Student: How does an antibody grip a patch where small, greasy side chains lie among charged ones? That is what this site on the Actinomycetes PhnB protein offers, across helices, strands and loops.

The target sequence: MAADTVSPHYRSGTPLIAVHDAPAALDFYQAAFGAQPLARLDAPDGRVMHAAILIYGSPVVVADEMPEVGLHSPHHYGGTAFSIILACEDADAAHARAVAAGALSLAPVQEDFSGSRHGLVQCPFGHRWLTTSRTEALSFDQINDRFQAWLAAGEPIELSQDGG

The starting antibody Fv: VH: EVQLQQSGTVLARPGASVKMSCKASGYNIKKHAIHWVKQRPGQGLEWIGTILFDGDFESYNQKFKGKAKLTAVTSASTAYMEVSSLTNEDSAVYYCTRDSDDGAYGFAYWGQGTSVTVSS VL: DVLMTQTPLSLPVSLGDQASISCRSSQSLLRADGITLLEWYLQKPGQSPKLLIYKVSNRLSGVPDRFSGSGSGTDFTLKISRVEAEDLGVYYCFQRSKGRTFGGGTKLEIK

A model of the two together, with the target as the first chain:
Amino acid sequence: MAADTVSPHYRSGTPLIAVHDAPAALDFYQAAFGAQPLARLDAPDGRVMHAAILIYGSPVVVADEMPEVGLHSPHHYGGTAFSIILACEDADAAHARAVAAGALSLAPVQEDFSGSRHGLVQCPFGHRWLTTSRTEALSFDQINDRFQAWLAAGEPIELSQDGG
Amino acid sequence: EVQLQQSGTVLARPGASVKMSCKASGYNIKKHAIHWVKQRPGQGLEWIGTILFDGDFESYNQKFKGKAKLTAVTSASTAYMEVSSLTNEDSAVYYCTRDSDDGAYGFAYWGQGTSVTVSS
Amino acid sequence: DVLMTQTPLSLPVSLGDQASISCRSSQSLLRADGITLLEWYLQKPGQSPKLLIYKVSNRLSGVPDRFSGSGSGTDFTLKISRVEAEDLGVYYCFQRSKGRTFGGGTKLEIK
Repeated sequence: MAADTVSPHYRSGTPLIAVHDAPAALDFYQAAFGAQPLARLDAPDGRVMHAAILIYGSPVVVADEMPEVGLHSPHHYGGTAFSIILACEDADAAHARAVAAGALSLAPVQEDFSGSRHGLVQCPFGHRWLTTSRTEALSFDQINDRFQAWLAAGEPIELSQDGG
Repeated sequence: EVQLQQSGTVLARPGASVKMSCKASGYNIKKHAIHWVKQRPGQGLEWIGTILFDGDFESYNQKFKGKAKLTAVTSASTAYMEVSSLTNEDSAVYYCTRDSDDGAYGFAYWGQGTSVTVSS
Repeated sequence: DVLMTQTPLSLPVSLGDQASISCRSSQSLLRADGITLLEWYLQKPGQSPKLLIYKVSNRLSGVPDRFSGSGSGTDFTLKISRVEAEDLGVYYCFQRSKGRTFGGGTKLEIK
């Protein structure tokens, strides 16, 4: 793959997320995640058509809703089918910052069998962001062994479903 | 147990500044922001601003920008608020408060308040 | 900024009465995620405020079931089915859907 065929604003799997108020969302992501602007395209009607931002070293594209091409926000659907994982140096600090900026904590930061700490927030615009940081350098085989032991322990806690 | 211990009563003159403290204990202080709330005598409550102990986030009610300055010293487990250019309107009880353990609720834990009286 | 208006400003009651306190916002508190972050606090004389209700209608653990919250959009209500002496004080609504704003307070007091 030649480097000049990939836009410097993207990675191979760059999410494009729609929100009902992109200017407000961009301000929120700057406060919550330290998002840095990369590029922005505004339409004459005032909509943000494309705003590339960098969050913890990875690009995310934010846009206003564009119903004419089927691009809708969580506001339209009453939720989302996905979460964005934010791998960061300190999941606890990232989670606390997001909540301080106005996100709702859906799951507090906890450590699990993978040797990582994870927390889940929902931003005011309805997107879900999972902060994660490693606390142990485990191989996949070690993680799998812990996972199988956890399942076999007889007290599996149902994976939390966030219907709220 | 979570505790927020605030500094004592302050009597100040107009035009001065006051710096008050909120010492946090009983939890991992890096996991939760500290919020500040003003209550004038016989009046309601106003949110002033929010700060994280790492010092990488602070946010203010627009009304209090330039009037209040929030800081935090993680090694001392203490958040501070400085109120400057004092007038009679700044006479109030000032609370620090923290959200719930899981972040689902607003202000779950409160300090006892710091009373500031500005008199000529 | 979202303004929060509480009524009445003062609510005199006899012990055992039902009490109802209204809170109205200048804008809808419904967030794009479908959640409404409206809370109720009680401040007893000489004490710090204490959280009672979150997300409109959820009682905090340890809050008696005589307290109930309801409402949506711009209109919210706190009801106390049988007022007890420990319920006296000033009640504040608080929204954190769009910034952070307290209502002006409602003083619940004995007739």

Tutor: It has to cover nonpolar surface without stranding charges. All structures and binding changes here are computed, not measured. Numbering runs sequentially along the target and the antibody's heavy (HC) and light (LC) chains.

Initially, HC L52 and F57 rest on the target helix around R97, and HC K31 forms a salt bridge with target D92. LC R31, A32 and D33 meet target Q122 to F125.

Student: The first trial combines HC L52V and A104G with LC A32V and R100I. Is this a gain-of-binding variant?

Tutor: No, it is predicted to lose heavily, and no reliable pose emerges. Valine shortens HC L52, which lay against target A96 and R97, and isoleucine cannot make LC R100's side-chain hydrogen bond to the target A100 backbone. Either could matter, but the four mutations cannot be separated.

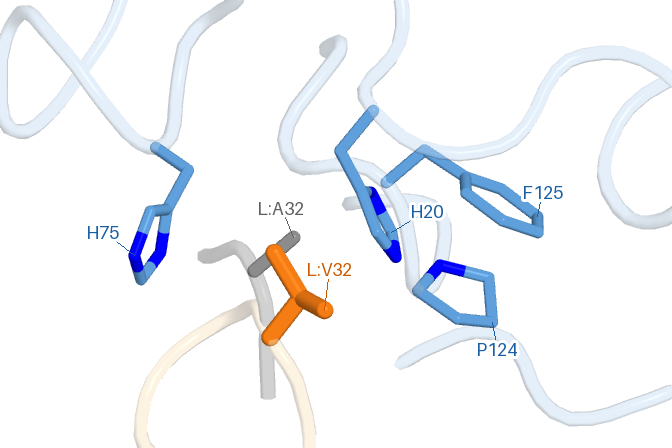
LC A32V near target H20, H75, P124 and F125, with the old side chain gray, the new one orange and the target blue. Dashes in these pictures mark polar contacts in a single prediction; a bond that most other predictions lack is treated as absent in the text.

Student: What is expected from HC F57A and G103F with LC D33S and R100S?

Tutor: Binding is likely much impaired, with no dependable pose. Alanine removes the HC F57 ring that covered target A31, R97, A100 and A101, while the serines replace hydrogen-bond partners of target Q122 and A100. The combined loss may be too much.

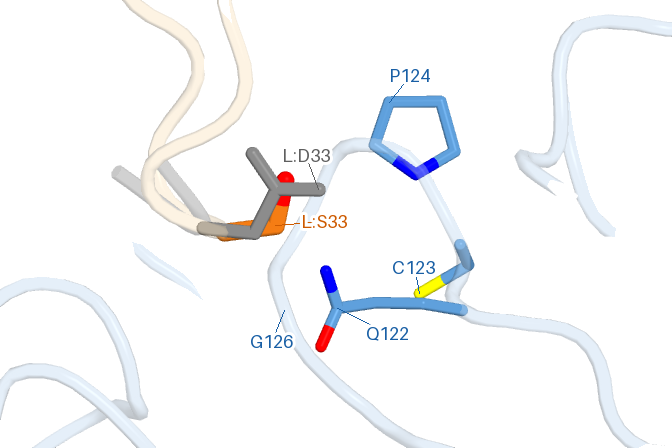
LC D33S laid onto the earlier pose, beside target Q122, P124 and G126.

Student: How would you classify HC K30M and A33V with LC R31I and R96I?

Tutor: Strongly detrimental in the prediction, which leaves the pose uncertain. Of these four, only LC R31 made substantial contact, with target P124. Three positive charges disappear, but the contacts do not identify a cause.

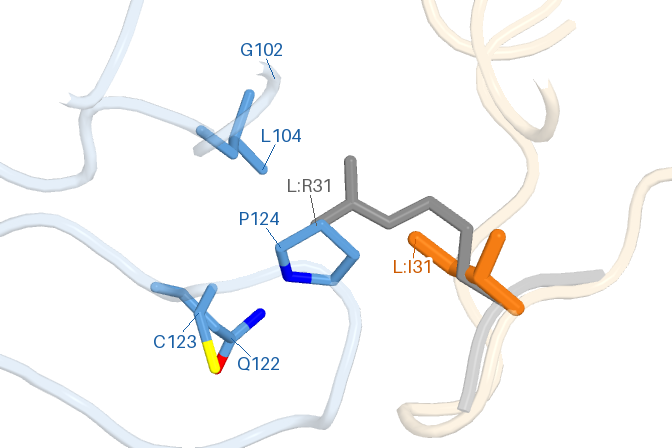
LC R31I laid onto the earlier pose, near target G102, L104 and P124.

Student: What do HC L52F, D54Y and D56E with LC A32T do to binding?

Tutor: They are predicted to weaken it sharply, and the placement is unreliable. Three larger side chains enter CDR-H2, perhaps crowding the target helix, while threonine replaces the alanine against target F125. The starting design remains the current lead.

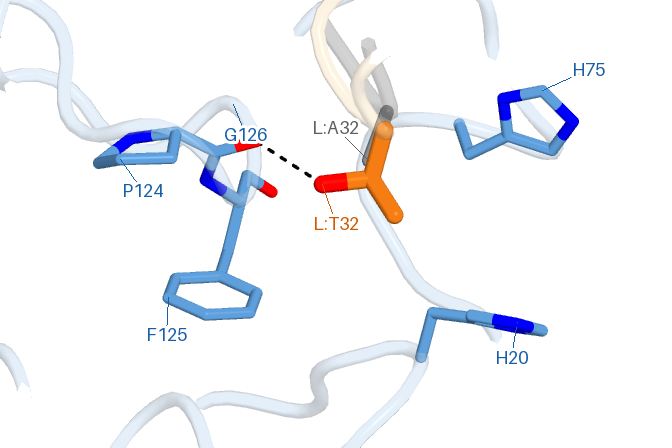
LC A32T near target H75, P124 and F125.

Student: Does LC D33L sacrifice binding strength?

Tutor: No, predicted strength improves. This CDR-L1 aspartate hydrogen-bonded to target Q122. Leucine gives up that bond but stays against Q122 and also reaches target P74, G78, G79 and G126. Glycines leave backbone exposed for close packing, so filling this space probably outweighs one polar bond. This becomes the current lead.

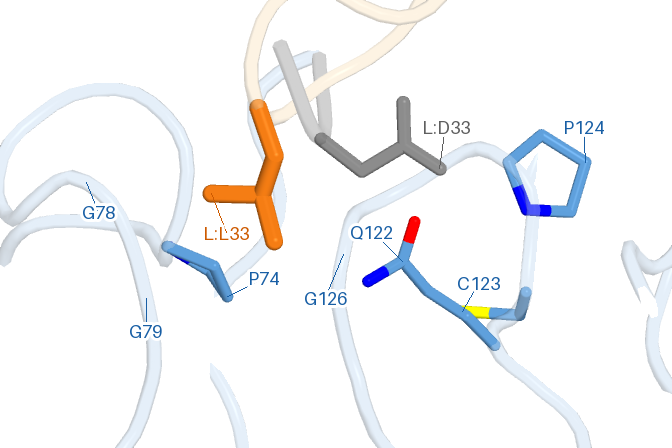
LC D33L among target P74, G78, G79, Q122 and G126.

Student: Would HC K30R hurt how the antibody sticks?

Tutor: No, likely no real effect. The CDR-H1 lysine only grazed target D92, A93 and A96. Arginine forms a salt bridge with target D90, and HC D54 no longer sits close to that same negative charge. Competition from water may explain why this earns so little. The mutation is not kept.

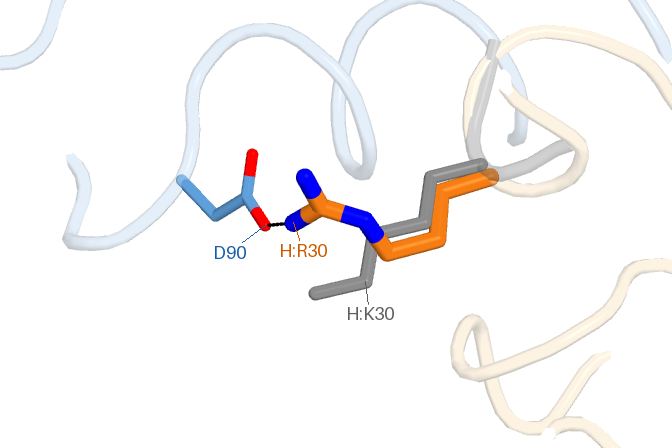
HC K30R beside target D90.

Student: Do HC L52I and D56T with LC A32F and L33T make a gain-of-binding variant?

Tutor: No, they lose predicted binding. HC I52 adds contact with target A100, and HC T56 keeps a backbone hydrogen bond to target R97. However, LC F32 meets target H20 and H75, giving up alanine's backbone bond with target P124 and its contact with F125. LC T33 retains only target Q122. The diminished CDR-L1 fit is a plausible cause, though not an isolated one.

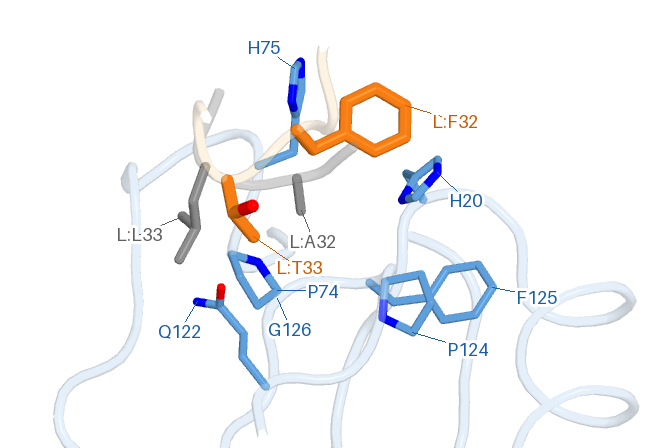
LC A32F and L33T near target H20, H75, Q122 and P124.

Student: What is the expected outcome of HC L52F alone?

Tutor: Likely severely impaired, with no trustworthy pose. Leucine fitted against target A96 and R97, and a rigid ring is probably too bulky there. This mutation might also account for the fourth trial's loss.

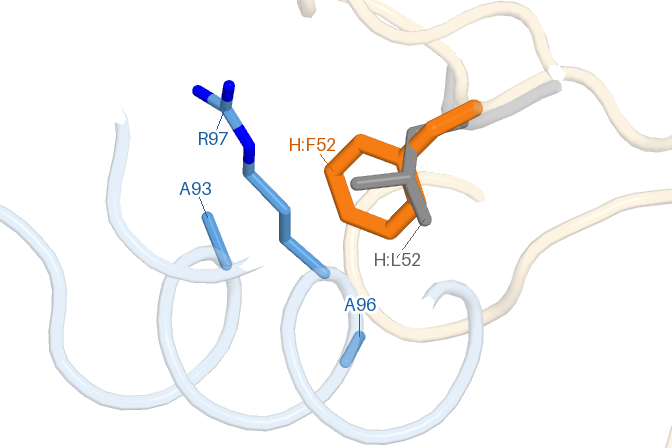
HC L52F near target A93, A96 and R97.

Student: Is HC G103S enhancing, neutral or detrimental?

Tutor: Neutral, as modelled. The CDR-H3 glycine had no consistent contact, and serine just brushes target V99, apparently too lightly to matter. HC D54 again loses its proximity to target D90, without benefit. The current lead stands.

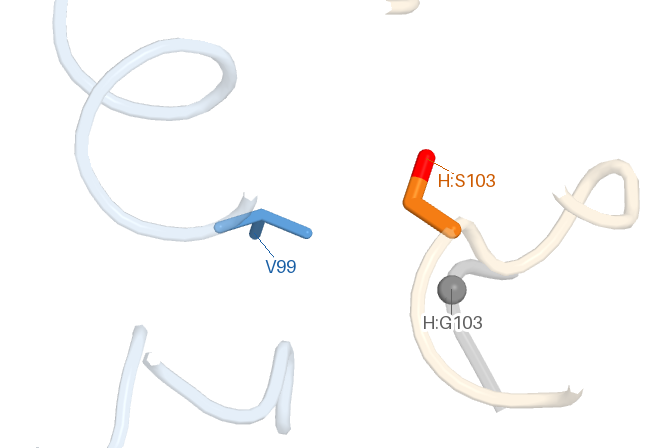
HC G103S beside target V99.

Student: What do HC K30R, D54T and D99E with LC R31F do to binding?

Tutor: They strengthen predicted binding, and all four enter the current lead. LC R31 touched target P124 and hydrogen-bonded to the target G102 backbone. Phenylalanine instead spreads over target A103, L104, C123 and P124, a nonpolar surface suited to a ring. HC D102 gains a backbone hydrogen bond to target S105 and contact with P108. LC A32 now leans on target P124, losing its backbone bond and F125 contact.

The three new HC residues barely reach the target, although T54 removes a negative charge near target D90. The ring is my likeliest explanation, but no variant tests it alone.

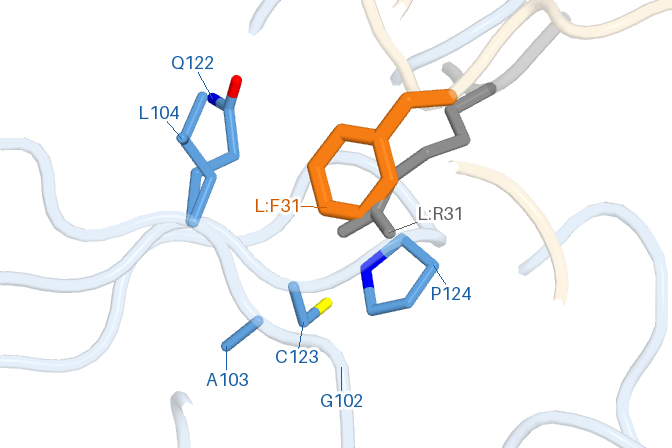
LC R31F against target A103, L104, C123 and P124.

Student: Does HC L52H sacrifice strength?

Tutor: Yes, predicted strength falls. Histidine keeps target A96 but trades R97 for A93. Its flat, polar ring probably matches the helix less well than leucine's flexible hydrocarbon.

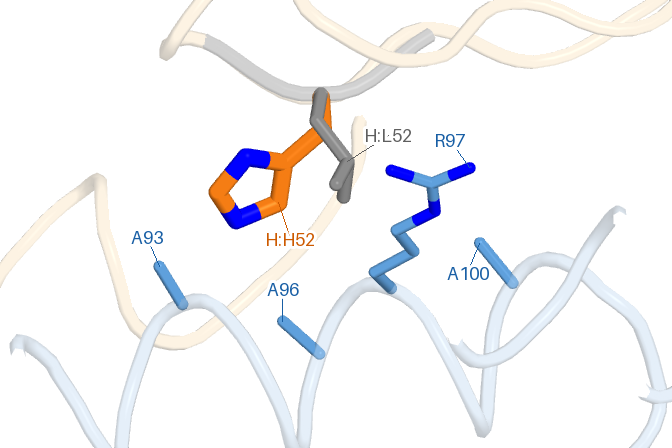
HC L52H near target A93, A96 and R97.

Student: Would HC F57Y hurt binding?

Tutor: No, it should make little difference. Tyrosine covers the same target A31, R97, A100 and A101, suggesting that the ring does the work and the hydroxyl is merely tolerated. Phenylalanine stays.

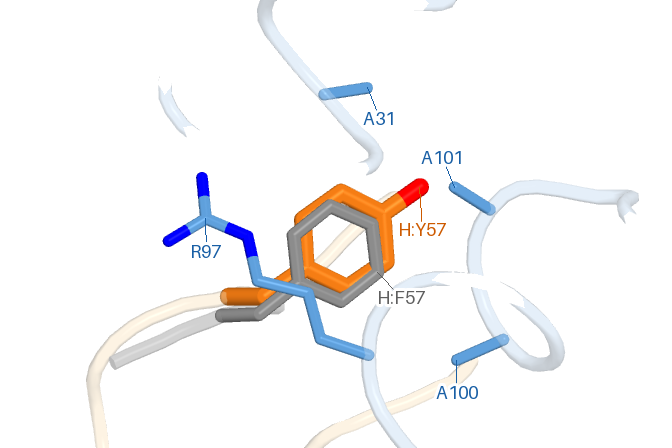
HC F57Y against target A31, R97, A100 and A101.

Student: Should HC D102S and A104W with LC F31W and L33R count as gaining binding?

Tutor: No, the predicted loss is large, and the antibody adopts a different pose. Both tryptophans land near target P37, while HC S102 and LC R33 make only glancing contacts. The former grip on target S105, P108, P124 and the glycines is gone from these positions. Added bulk and a charge in leucine's niche may be incompatible with the old fit.

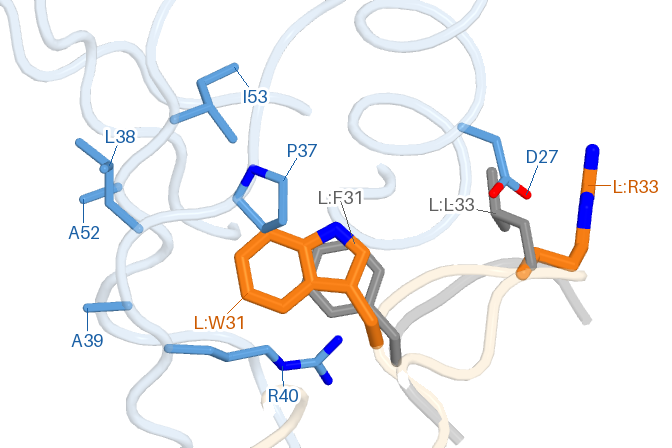
LC F31W and L33R near target D27, P37, A39 and R40, with the old binder laid onto the new pose.

Student: What is expected from HC F57L, E99A and D102W with LC A32K?

Tutor: Binding is likely far weaker, with no convincing pose. HC 57 loses its ring, tryptophan may crowd target S105 and P108, and lysine brings a charge beside target P124. Their individual shares are unknown.

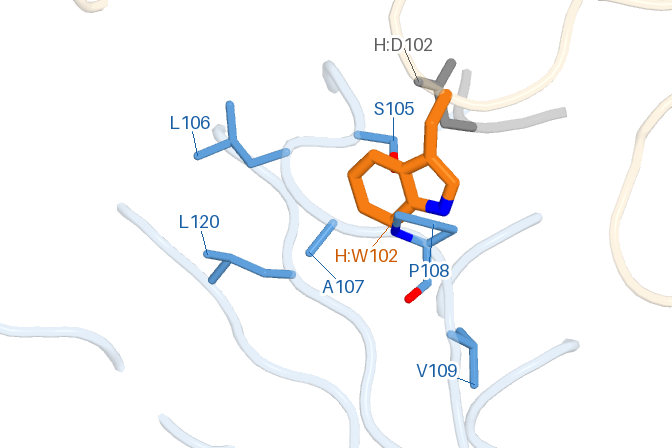
HC D102W laid onto the earlier pose, near target S105, P108 and V109.

Student: Which design is best overall?

Tutor: The tenth trial's, carrying HC K30R, D54T and D99E with LC R31F and D33L. Its predicted binding is far better than the start's, with moderate confidence in the interface.

Its sequences: VH: EVQLQQSGTVLARPGASVKMSCKASGYNIRKHAIHWVKQRPGQGLEWIGTILFTGDFESYNQKFKGKAKLTAVTSASTAYMEVSSLTNEDSAVYYCTRESDDGAYGFAYWGQGTSVTVSS VL: DVLMTQTPLSLPVSLGDQASISCRSSQSLLFALGITLLEWYLQKPGQSPKLLIYKVSNRLSGVPDRFSGSGSGTDFTLKISRVEAEDLGVYYCFQRSKGRTFGGGTKLEIK

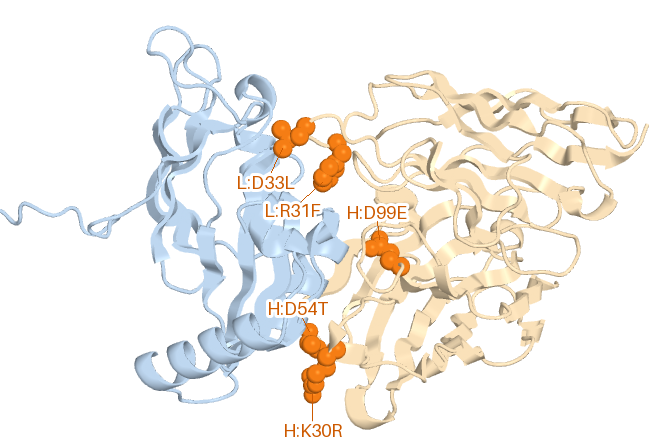
The final complex, target pale blue and antibody pale orange, with mutated side chains as orange spheres.

Student: So what does this target want?

Tutor: The predictions favor well-fitted nonpolar side chains. In CDR-L1, that means leucine at LC 33 for the target's glycine-lined niche, probably phenylalanine at LC 31 over target L104 and P124, and a small residue between them. LC I35, L37 and K55 also surround target L104. Against the target helix, they favor leucine at HC 52 and phenylalanine or tyrosine at HC 57.

The best model also uses HC K31 against target D92, and hydrogen bonds from HC D102 to target S105 and from LC R100 to the target V99 and A100 backbone, though none is tested alone. Avoid rings at HC 52, be wary of bulk in CDR-H3 or added charge at LC 32 and 33, and expect little from an extra peripheral salt bridge.